# Reading a nanobody's interface with an OB-fold protein

The starting design is a nanobody of 123 residues, modelled with its three binding loops (CDR1, CDR2 and CDR3) and part of its framework against the strands and loops of its target, an OB-fold nucleic acid binding domain-containing protein from Enterobacteriaceae.

Target sequence: RYEDRTQLYKIGDLLPAIYATVEGEVLNCNISFGGRRMMTCQISDGTGILTMRFFNFNAAMKNSLATGRRVTAYGEIKRGNHGAEIIH

Starting nanobody: QVQLQESGGGLVQAGGSLRLSCAASERTDNLLLMGWFRQAPGREREFLAQIIEATGSLYYAESVKDRTTISRDNAKNTVYLEMNNLNADDTGIYFCAAYLKNEYDPNLVTTYWGQGTQVTVSS

Predicted starting complex, target first:
């Protein structure tokens, strides 16, 4: 059986190593140029903050993740330095 | 560092209202959102309401949205929670939280919690 990707999790309920769909409002996105070019975005649904990290992105993707946009994200939950994250 | 101090708790009669305040020790451009949570005896902490700094967007837990209001006074660095029609299930410790991006690394987020204020609803 495949996973049910339509199940919406609260960000505060996320556990590492599960696959989850979450919905939240974008709080901030930042592009950094350390070792690799990376875009890091935070979203919140009120119960916590989820960090999304992108190594492959373009201007259209960045515009779709503007502060204040409501977005849906799906992926494997990992434990980052400051909370749950999905790496794309 | 930001310190948060909740106030306004105490004993409230059933059917009454509460009005809580959360004062932040300083204003910062790094603030992403502020919110309110509570923890009833024997239960996990639950989300009540939040306000997003950049947009002013308000979010409420479904269970309390019809009787709860979050608001902000930016001049006083203070966020308020009003809740009406209280009942015994509303008894608990109410916490304020603030989520800030790190001053030196905007990819990192830090959460600050207040110490909490007790609300007790008598029947």
């Amino acid at each position: 059986r495949y996973e049910d990707r339509t199940q919406l999790y609260k960000i505060g309920d996320l556990l590492p190593a599960i696959y989850a769909t979450v919905e939240g409002e974008v709080l901030n996105c930042n592009i950094s140029f350390g070792g690799r070019r990376m875009m890091t975005c935070q979203i919140s649904d009120g119960t916590g903050i989820l960090t999304m990290r992108f190594f492959n992105f373009n201007a259209a993707m960045k515009n779709s993740l503007a502060t204040g946009r409501r977005v849906t994200a799906y992926g494997e939950i990992k434990r980052g330095n400051h909370g749950a994250e999905i790496i794309h | 560092q930001v310190q948060l101090q909740e106030s306004g708790g105490g004993l409230v009669q059933a059917g009454g209202s509460l009005r809580l305040s959360c004062a932040a020790s300083e204003r910062t451009d790094n603030l992403l959102l502020m919110g309110w949570f509570r923890q009833a005896p024997g239960r996990e902490r639950e989300f009540l309401a939040q306000i997003i700094e950049a947009t002013g967007s308000l979010y409420y837990a479904e269970s309390v949205k019809d009787r709860t209001t979050i608001s902000r006074d930016n001049a006083k660095n203070t966020v308020y929670l009003e809740m009406n029609n209280l009942n015994a299930d509303d008894t608990g410790i109410y916490f304020c939280a603030a989520y800030l991006k790190n001053e030196y690394d905007p990819n990192l987020v830090t959460t600050y919690w207040g110490q909490g204020t007790q609300v007790t609803v008598s029947s």

Residues are numbered sequentially along each chain, without an antibody numbering scheme. All structures and binding effects here are computed estimates that only experiments could confirm.

In CDR1, Leu32 and Leu33 lie against the target's Leu27, while framework residue Phe47 covers the target's Gly46 and Thr47. CDR2 sets Ile52 against the target's Glu25 and Leu27 and supplies several hydrogen bonds: Gln50 to Ser44 and the Gly46 backbone, and Thr55, Ser57 and Tyr59 to Glu25. CDR3 reaches the target's Asn30, Thr40, Gln42, Ile49 and His82.

Each variant is made from, and compared with, the best design so far, called the reference. Mutations always refer to the nanobody.

## CDR2 and the target's Glu25

Is the target predicted to be bound less tightly after I52T+S57R? No, about equally tightly. Thr52 keeps isoleucine's contacts with the target's Glu25 and Leu27. Arg57 replaces serine's hydrogen bond to Glu25 with a salt bridge and also bonds to the target's Gly68 backbone, while the nanobody's Tyr59 gains contact with Asp45 and Gly46. These additions bring no clear net gain, so the starting design remains the reference.

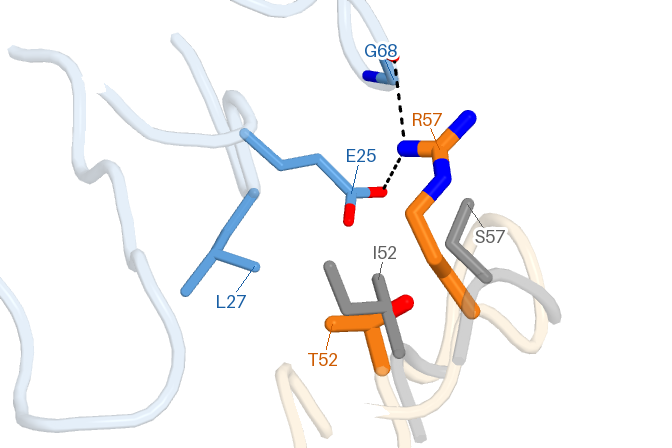
I52T+S57R beside the target's Glu25, Leu27 and Gly68, with old side chains in gray, new ones in orange and target residues in blue. Only one of the repeated predictions is pictured each time, with dashes for its possible hydrogen bonds; the discussion ignores those that don't recur across predictions.

What is the predicted verdict on S57R+Y99R? Detrimental. The model no longer places the nanobody reliably, so there are no new contacts to read. Since Arg57 is tolerated in the previous variant, suspicion falls on CDR3, where a charged arginine replaces the ring resting on the target's hydrophobic Ile49, though the pair cannot prove this.

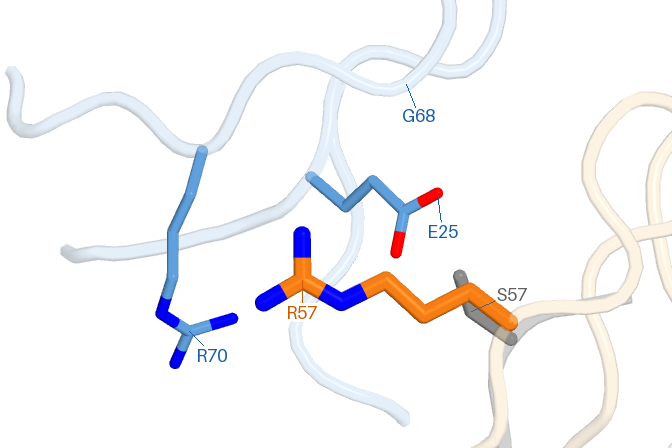
S57R near the target's Glu25, Gly68 and Arg70.

How is predicted binding affected by S57T? Negatively. Threonine keeps a hydroxyl like the one serine offers the target's Glu25, yet the binding arrangement becomes uncertain. The long arginine can fit here, so size alone is an unlikely cause; branching next to the backbone may be the difficulty.

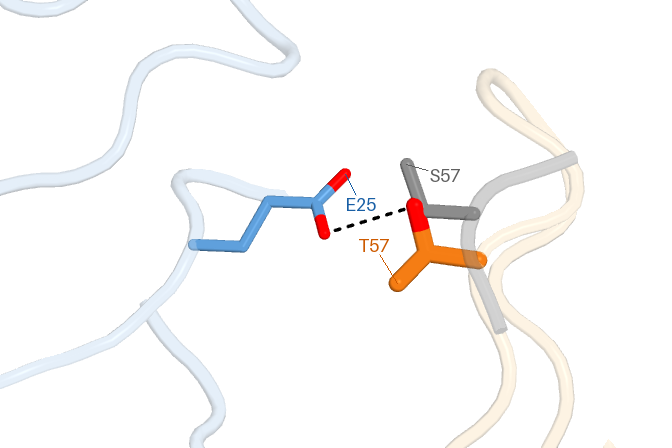
S57T beside the target's Glu25.

Should we expect the target to be held less tightly after Y59V? Yes, less tightly. The nanobody's Tyr59 rests against the target's Glu25 and hydrogen-bonds to both Glu25 and Arg70. Valine has neither the reach nor the hydroxyl, which probably explains why no dependable complex emerges.

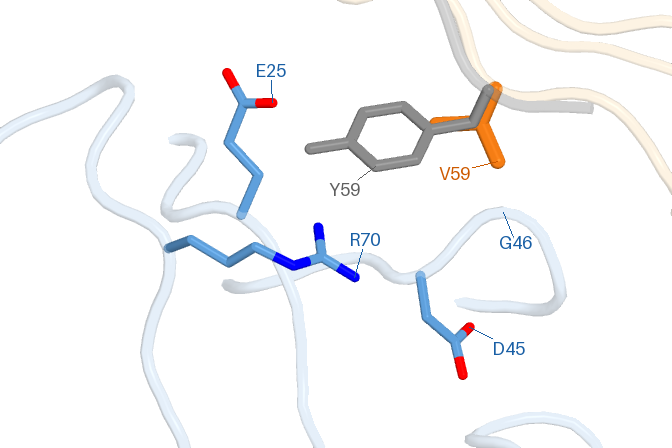
Y59V with the target's Glu25, Asp45, Gly46 and Arg70.

## CDR3 and the tip of CDR2

What is the computed verdict on Y99D+L108K? Detrimental. In the reference, these CDR3 residues cover the target's Ile49 and His82, respectively. Both become charged, and the nanobody finds no convincing position. Burying a charge usually costs favorable interactions with water, but either mutation could be responsible.

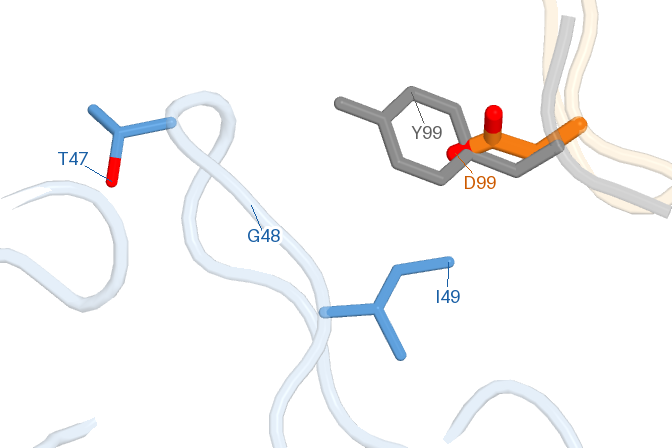
Y99D near the target's Thr47, Gly48 and Ile49.

How does modelled binding respond to A54N? Negatively. Ala54, in CDR2, only grazes the target's Thr67, yet the larger, polar asparagine leaves the docking unresolved. So faint a contact does not explain the loss.

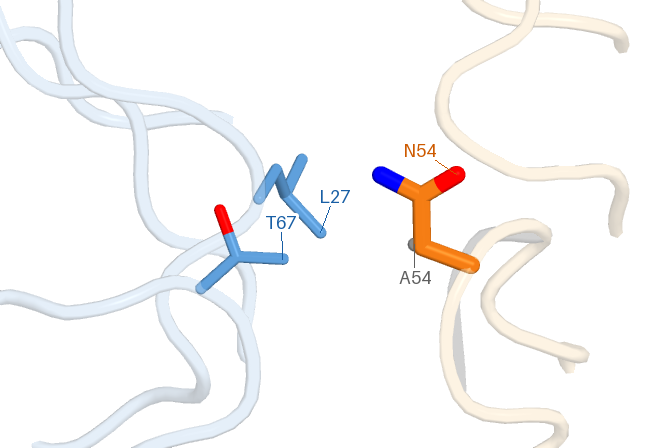
A54N near the target's Leu27 and Thr67.

Is a looser hold on the target predicted after Y99L? Yes, a looser one. Leucine is hydrophobic and might seem a natural partner for the target's Ile49, but the model cannot settle on a complex. This suggests that the position needs tyrosine's reach or flat ring, beyond simple hydrophobicity.

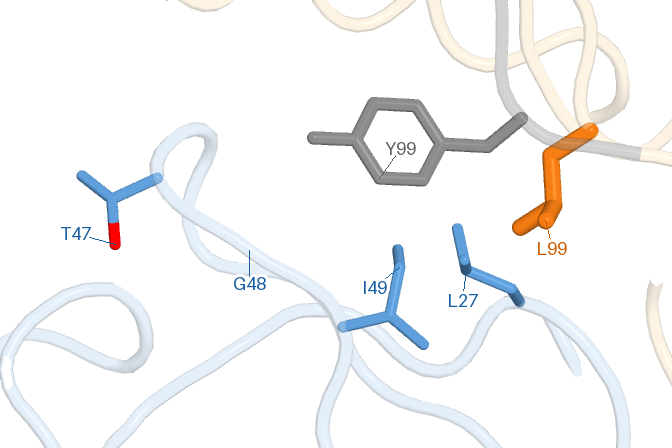
Y99L with the target's Leu27, Thr47, Gly48 and Ile49.

What verdict do the predictions give P106Y? Neutral. Pro106 in CDR3 lies against the target's Asn30, whereas tyrosine merely brushes Asn30 and Gln42. This position seems to have room for a ring without gaining from it, and the reference is unchanged.

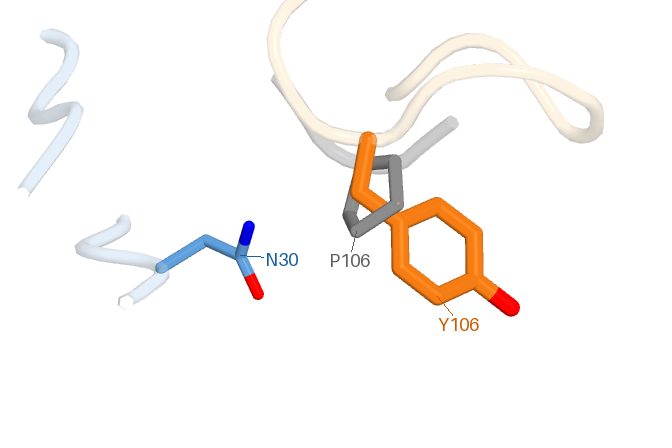
P106Y beside the target's Asn30.

## Around the target's Leu27

How is computed binding affected by L32K+Y59P? Negatively. Lysine puts a charge where CDR1's Leu32 meets the target's Leu27. Proline removes Tyr59's hydrogen bonds to the target's Glu25 and Arg70 and constrains the backbone. No trustworthy placement results; the Y59V result suggests that losing the tyrosine could suffice, leaving lysine's share unknown.

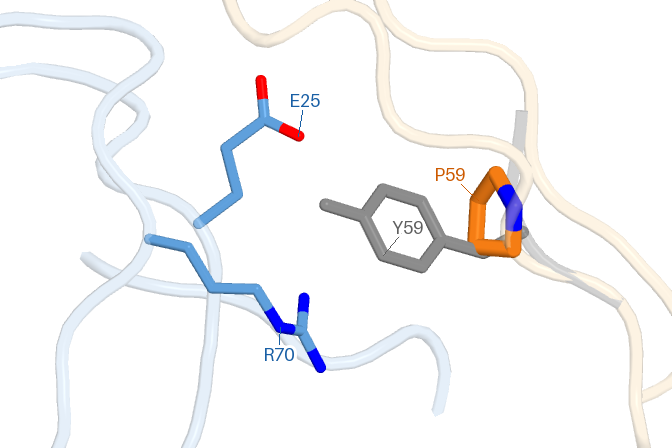
Y59P near the target's Glu25 and Arg70, with the variant laid onto the reference's pose.

Is the target expected to be bound less tightly after I52L+V109R? Yes, less tightly. Leucine reshapes the side chain lying against the target's Glu25 and Leu27, while arginine brings length and charge to CDR3's contact with the target's Gln42. The resulting model is too uncertain to interpret, and the two effects cannot be separated.

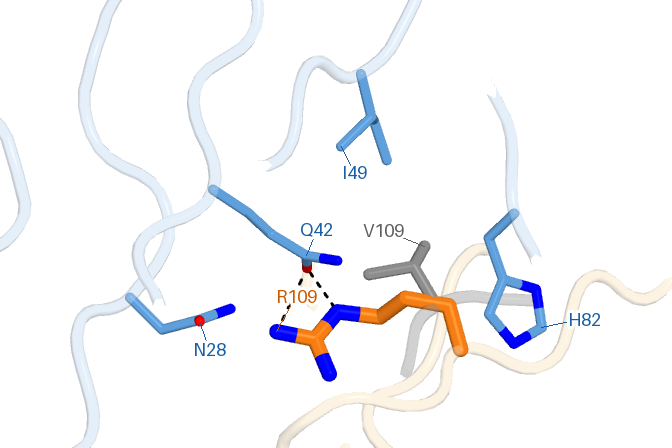
V109R among the target's Asn28, Gln42, Ile49 and His82.

What is the modelled verdict on I52Y? Detrimental. A large ring replaces the isoleucine nestled against the target's Glu25 and Leu27, and a well-defined complex is lost. With the smaller threonine tolerated earlier, crowding is a plausible cause.

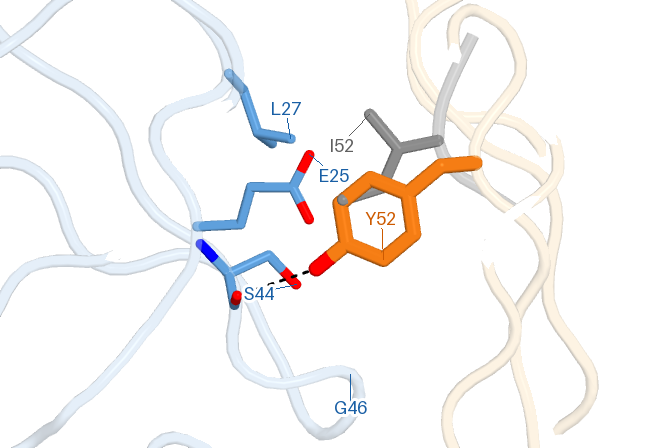
I52Y with the target's Glu25, Leu27, Ser44 and Gly46.

## CDR2 and the target's Gly46 loop

How is predicted binding affected by Q50A+S57R? Positively, and by a large margin, so this variant becomes the reference. Ala50 gives up glutamine's hydrogen bonds to the target's Ser44 and Gly46 backbone but still touches Gly46. Arg57 forms a salt bridge with the target's Glu25, despite sitting near the like-charged Arg70.

Nearby, the nanobody's Tyr59 gains contact with the target's Asp45 and Gly46, and Leu32 reaches Ile49. Leu33 leaves the target's Leu27 and now rests on Ile49. A smaller residue at position 50 may let the surfaces settle together better, although this comparison alone cannot divide the credit between the mutations.

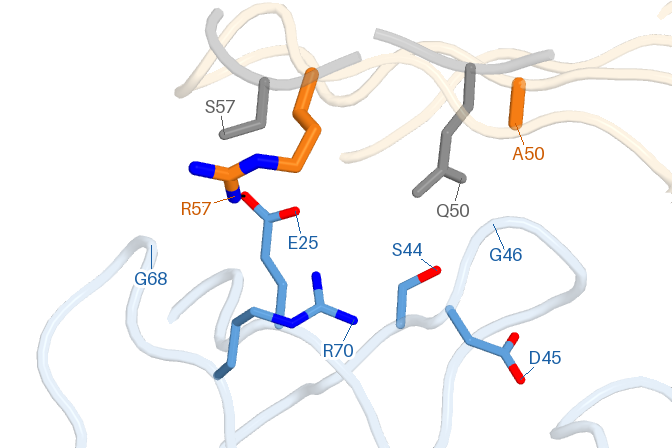
Q50A+S57R with the target's Glu25, Ser44, Asp45, Gly46, Gly68 and Arg70.

On this new reference, is the target predicted to be bound less tightly after I52Y? Yes, far less tightly. Ile52 still lies against the target's Glu25 and Leu27, and tyrosine again leaves the nanobody without a reliable position. Shrinking nearby residue 50 apparently makes no usable room for the ring.

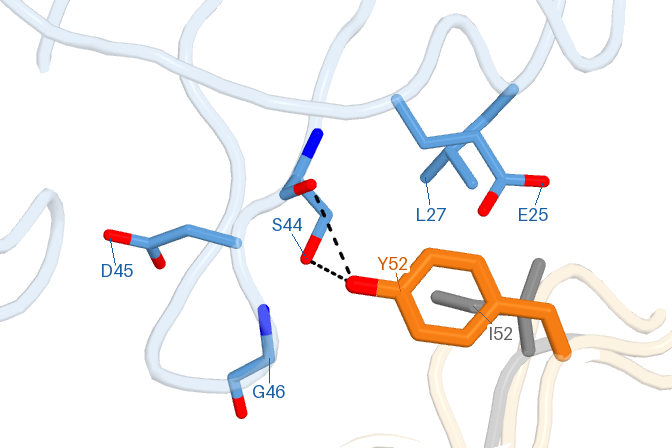
I52Y with the target's Glu25, Leu27, Ser44, Asp45 and Gly46.

## Around the target's Ile49

What is the predicted verdict on L33I+Y99S? Detrimental. In the reference, Leu33 touches the target's Ile49, and Tyr99 covers Gly48 and Ile49. In the variant the nanobody shifts: Ile33 meets Gly46, and Ser99 only skims Leu27. Leu32 also loses Ile49, and Arg57 loses its contact and salt bridge with the target's Glu25. Disturbing this hydrophobic cluster seems to unsettle CDR2 as well, though neither mutation can be blamed alone.

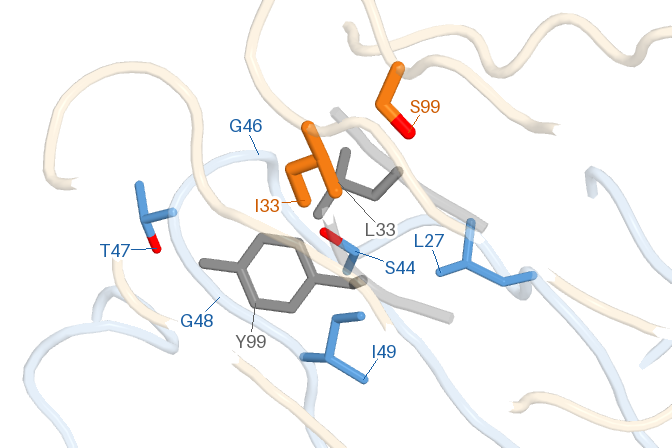
L33I+Y99S with the target's Leu27, Ser44 and the stretch from Gly46 to Ile49.

How does Y99E affect computed binding? Very negatively. Glutamate replaces the ring over the target's Gly48 and Ile49 with a carboxylate that neither side chain can pair with, and no credible complex remains. Together with the other replacements here, this points to a need for a broad, uncharged surface.

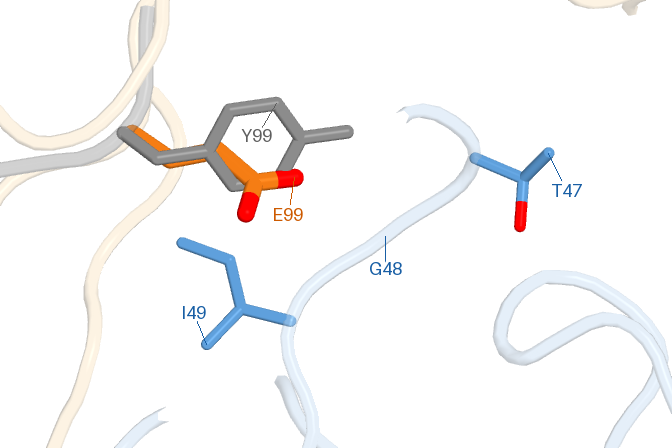
Y99E near the target's Thr47, Gly48 and Ile49.

Should we expect weaker binding after L33K? Yes, much weaker. Leu33 gives the target's Ile49 a compact hydrocarbon partner, whereas lysine ends in a charge that prefers water. That mismatch may be why the model cannot dock the variant with any certainty.

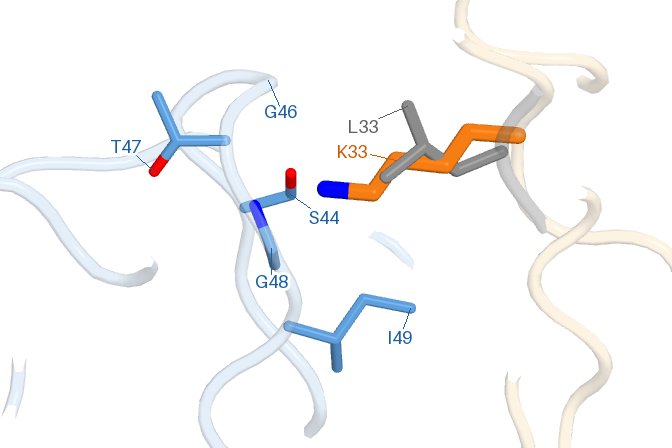
L33K near the target's Ser44 and the stretch from Gly46 to Ile49, with the variant laid onto the reference's pose.

## The CDR2 face and CDR3 at His82

What is the computed verdict on R57E+L108Q? Strongly detrimental. Glutamate turns the salt bridge with the target's Glu25 into a likely repulsion, even though the target's Arg70 is nearby. Glutamine makes CDR3's contact with the target's His82 more polar. The complex is left ill-defined, and while the charge reversal is a natural suspect, both mutations may contribute.

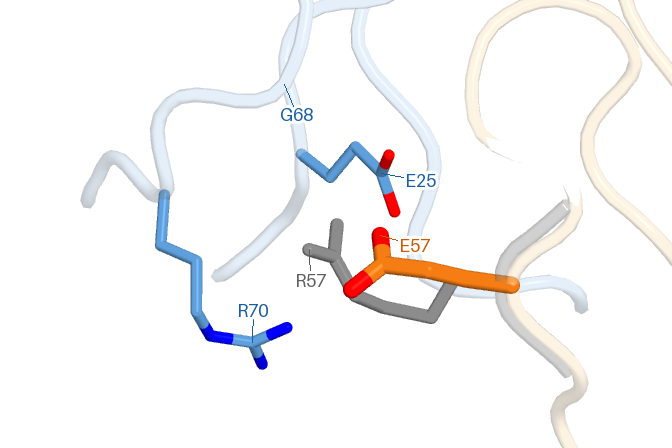
R57E near the target's Glu25, Gly68 and Arg70, with the variant laid onto the reference's pose.

How is modelled binding affected by A50F? Very negatively. Alanine's methyl group sits directly against the target's Gly46, and with phenylalanine the nanobody has no clear seat. Glycine lets a partner come close to the backbone, so a bulky ring here probably holds the surfaces apart.

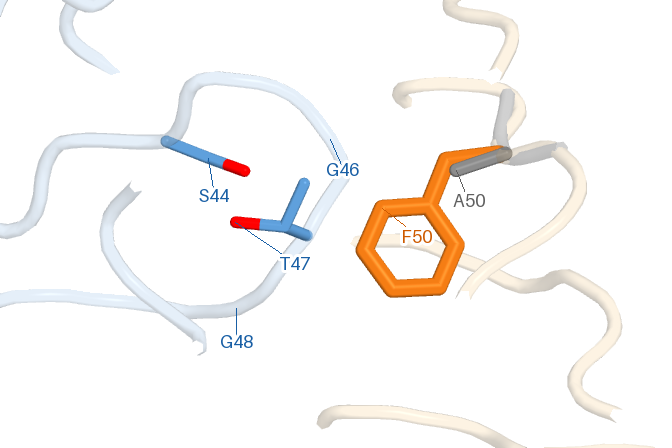
A50F near the target's Ser44, Gly46, Thr47 and Gly48, with the variant laid onto the reference's pose.

Is the target predicted to be bound less tightly after I52T? No, more tightly, and this variant becomes the reference. Thr52 keeps the contact with the target's Leu27 and lets go of Glu25. Threonine retains isoleucine's branching while being smaller and more polar, which may suit the boundary between a leucine and an acid, though the contacts alone do not explain the gain. With Gln50 present, I52T+S57R is neutral, so the surrounding residues appear to matter.

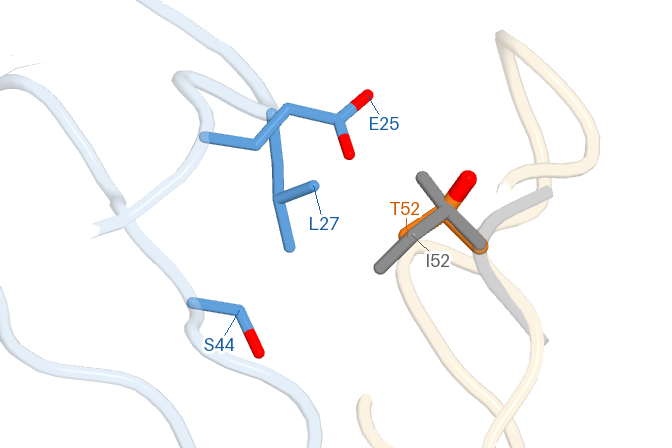
I52T with the target's Glu25, Leu27 and Ser44.

## What this target wants

The best design overall carries Q50A+I52T+S57R. It is predicted to bind far better than the starting nanobody, with moderate confidence in the modelled interface.

Final nanobody: QVQLQESGGGLVQAGGSLRLSCAASERTDNLLLMGWFRQAPGREREFLAAITEATGRLYYAESVKDRTTISRDNAKNTVYLEMNNLNADDTGIYFCAAYLKNEYDPNLVTTYWGQGTQVTVSS

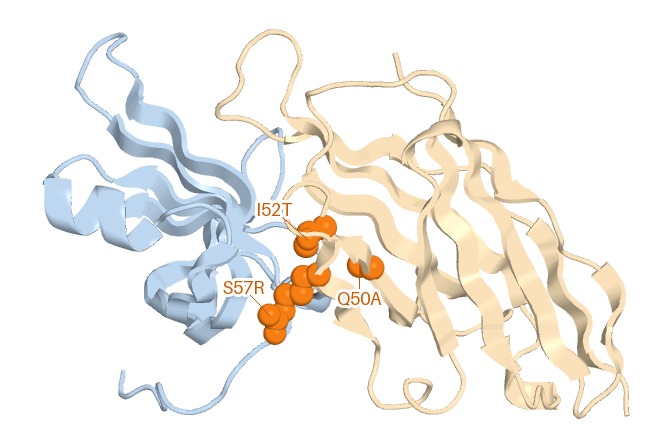
The whole final complex, with the target in pale blue, the nanobody in pale orange and the side chains that differ from the start as orange spheres.

Against the target's Gly46, the predictions favor a small residue at nanobody position 50. The final design differs from the neutral I52T+S57R variant only by Q50A, so in that setting alanine is worth much more than glutamine and its hydrogen bonds. At position 52 they favor a compact threonine against the target's Leu27.

Around the target's Glu25, they favor keeping Tyr59, which hydrogen-bonds to Glu25 and Arg70, with Thr55 adding its own bond to Glu25. Arginine suits position 57 in combination with Ala50, but is never tested alone. In the final model it lies against the target's Glu25 and Arg70 without the earlier salt bridge, so its value may go beyond charge pairing.

Over the target's Leu27, Gly48 and Ile49, they favor a hydrophobic cluster of Leu32, Leu33 and the ring of Tyr99. The nanobody's Phe47 covers Gly46 and Thr47, and Asn107, Leu108 and Val109 meet Thr40, Gln42 and His82, partly through backbone hydrogen bonds. None of these four is varied alone, so their individual needs are less certain, while position 106 appears tolerant.

The predictions argue against bulky rings at positions 50 and 52, asparagine at 54, threonine and probably an acid at 57, charges facing the target's Ile49, and giving up either Tyr59 or Tyr99.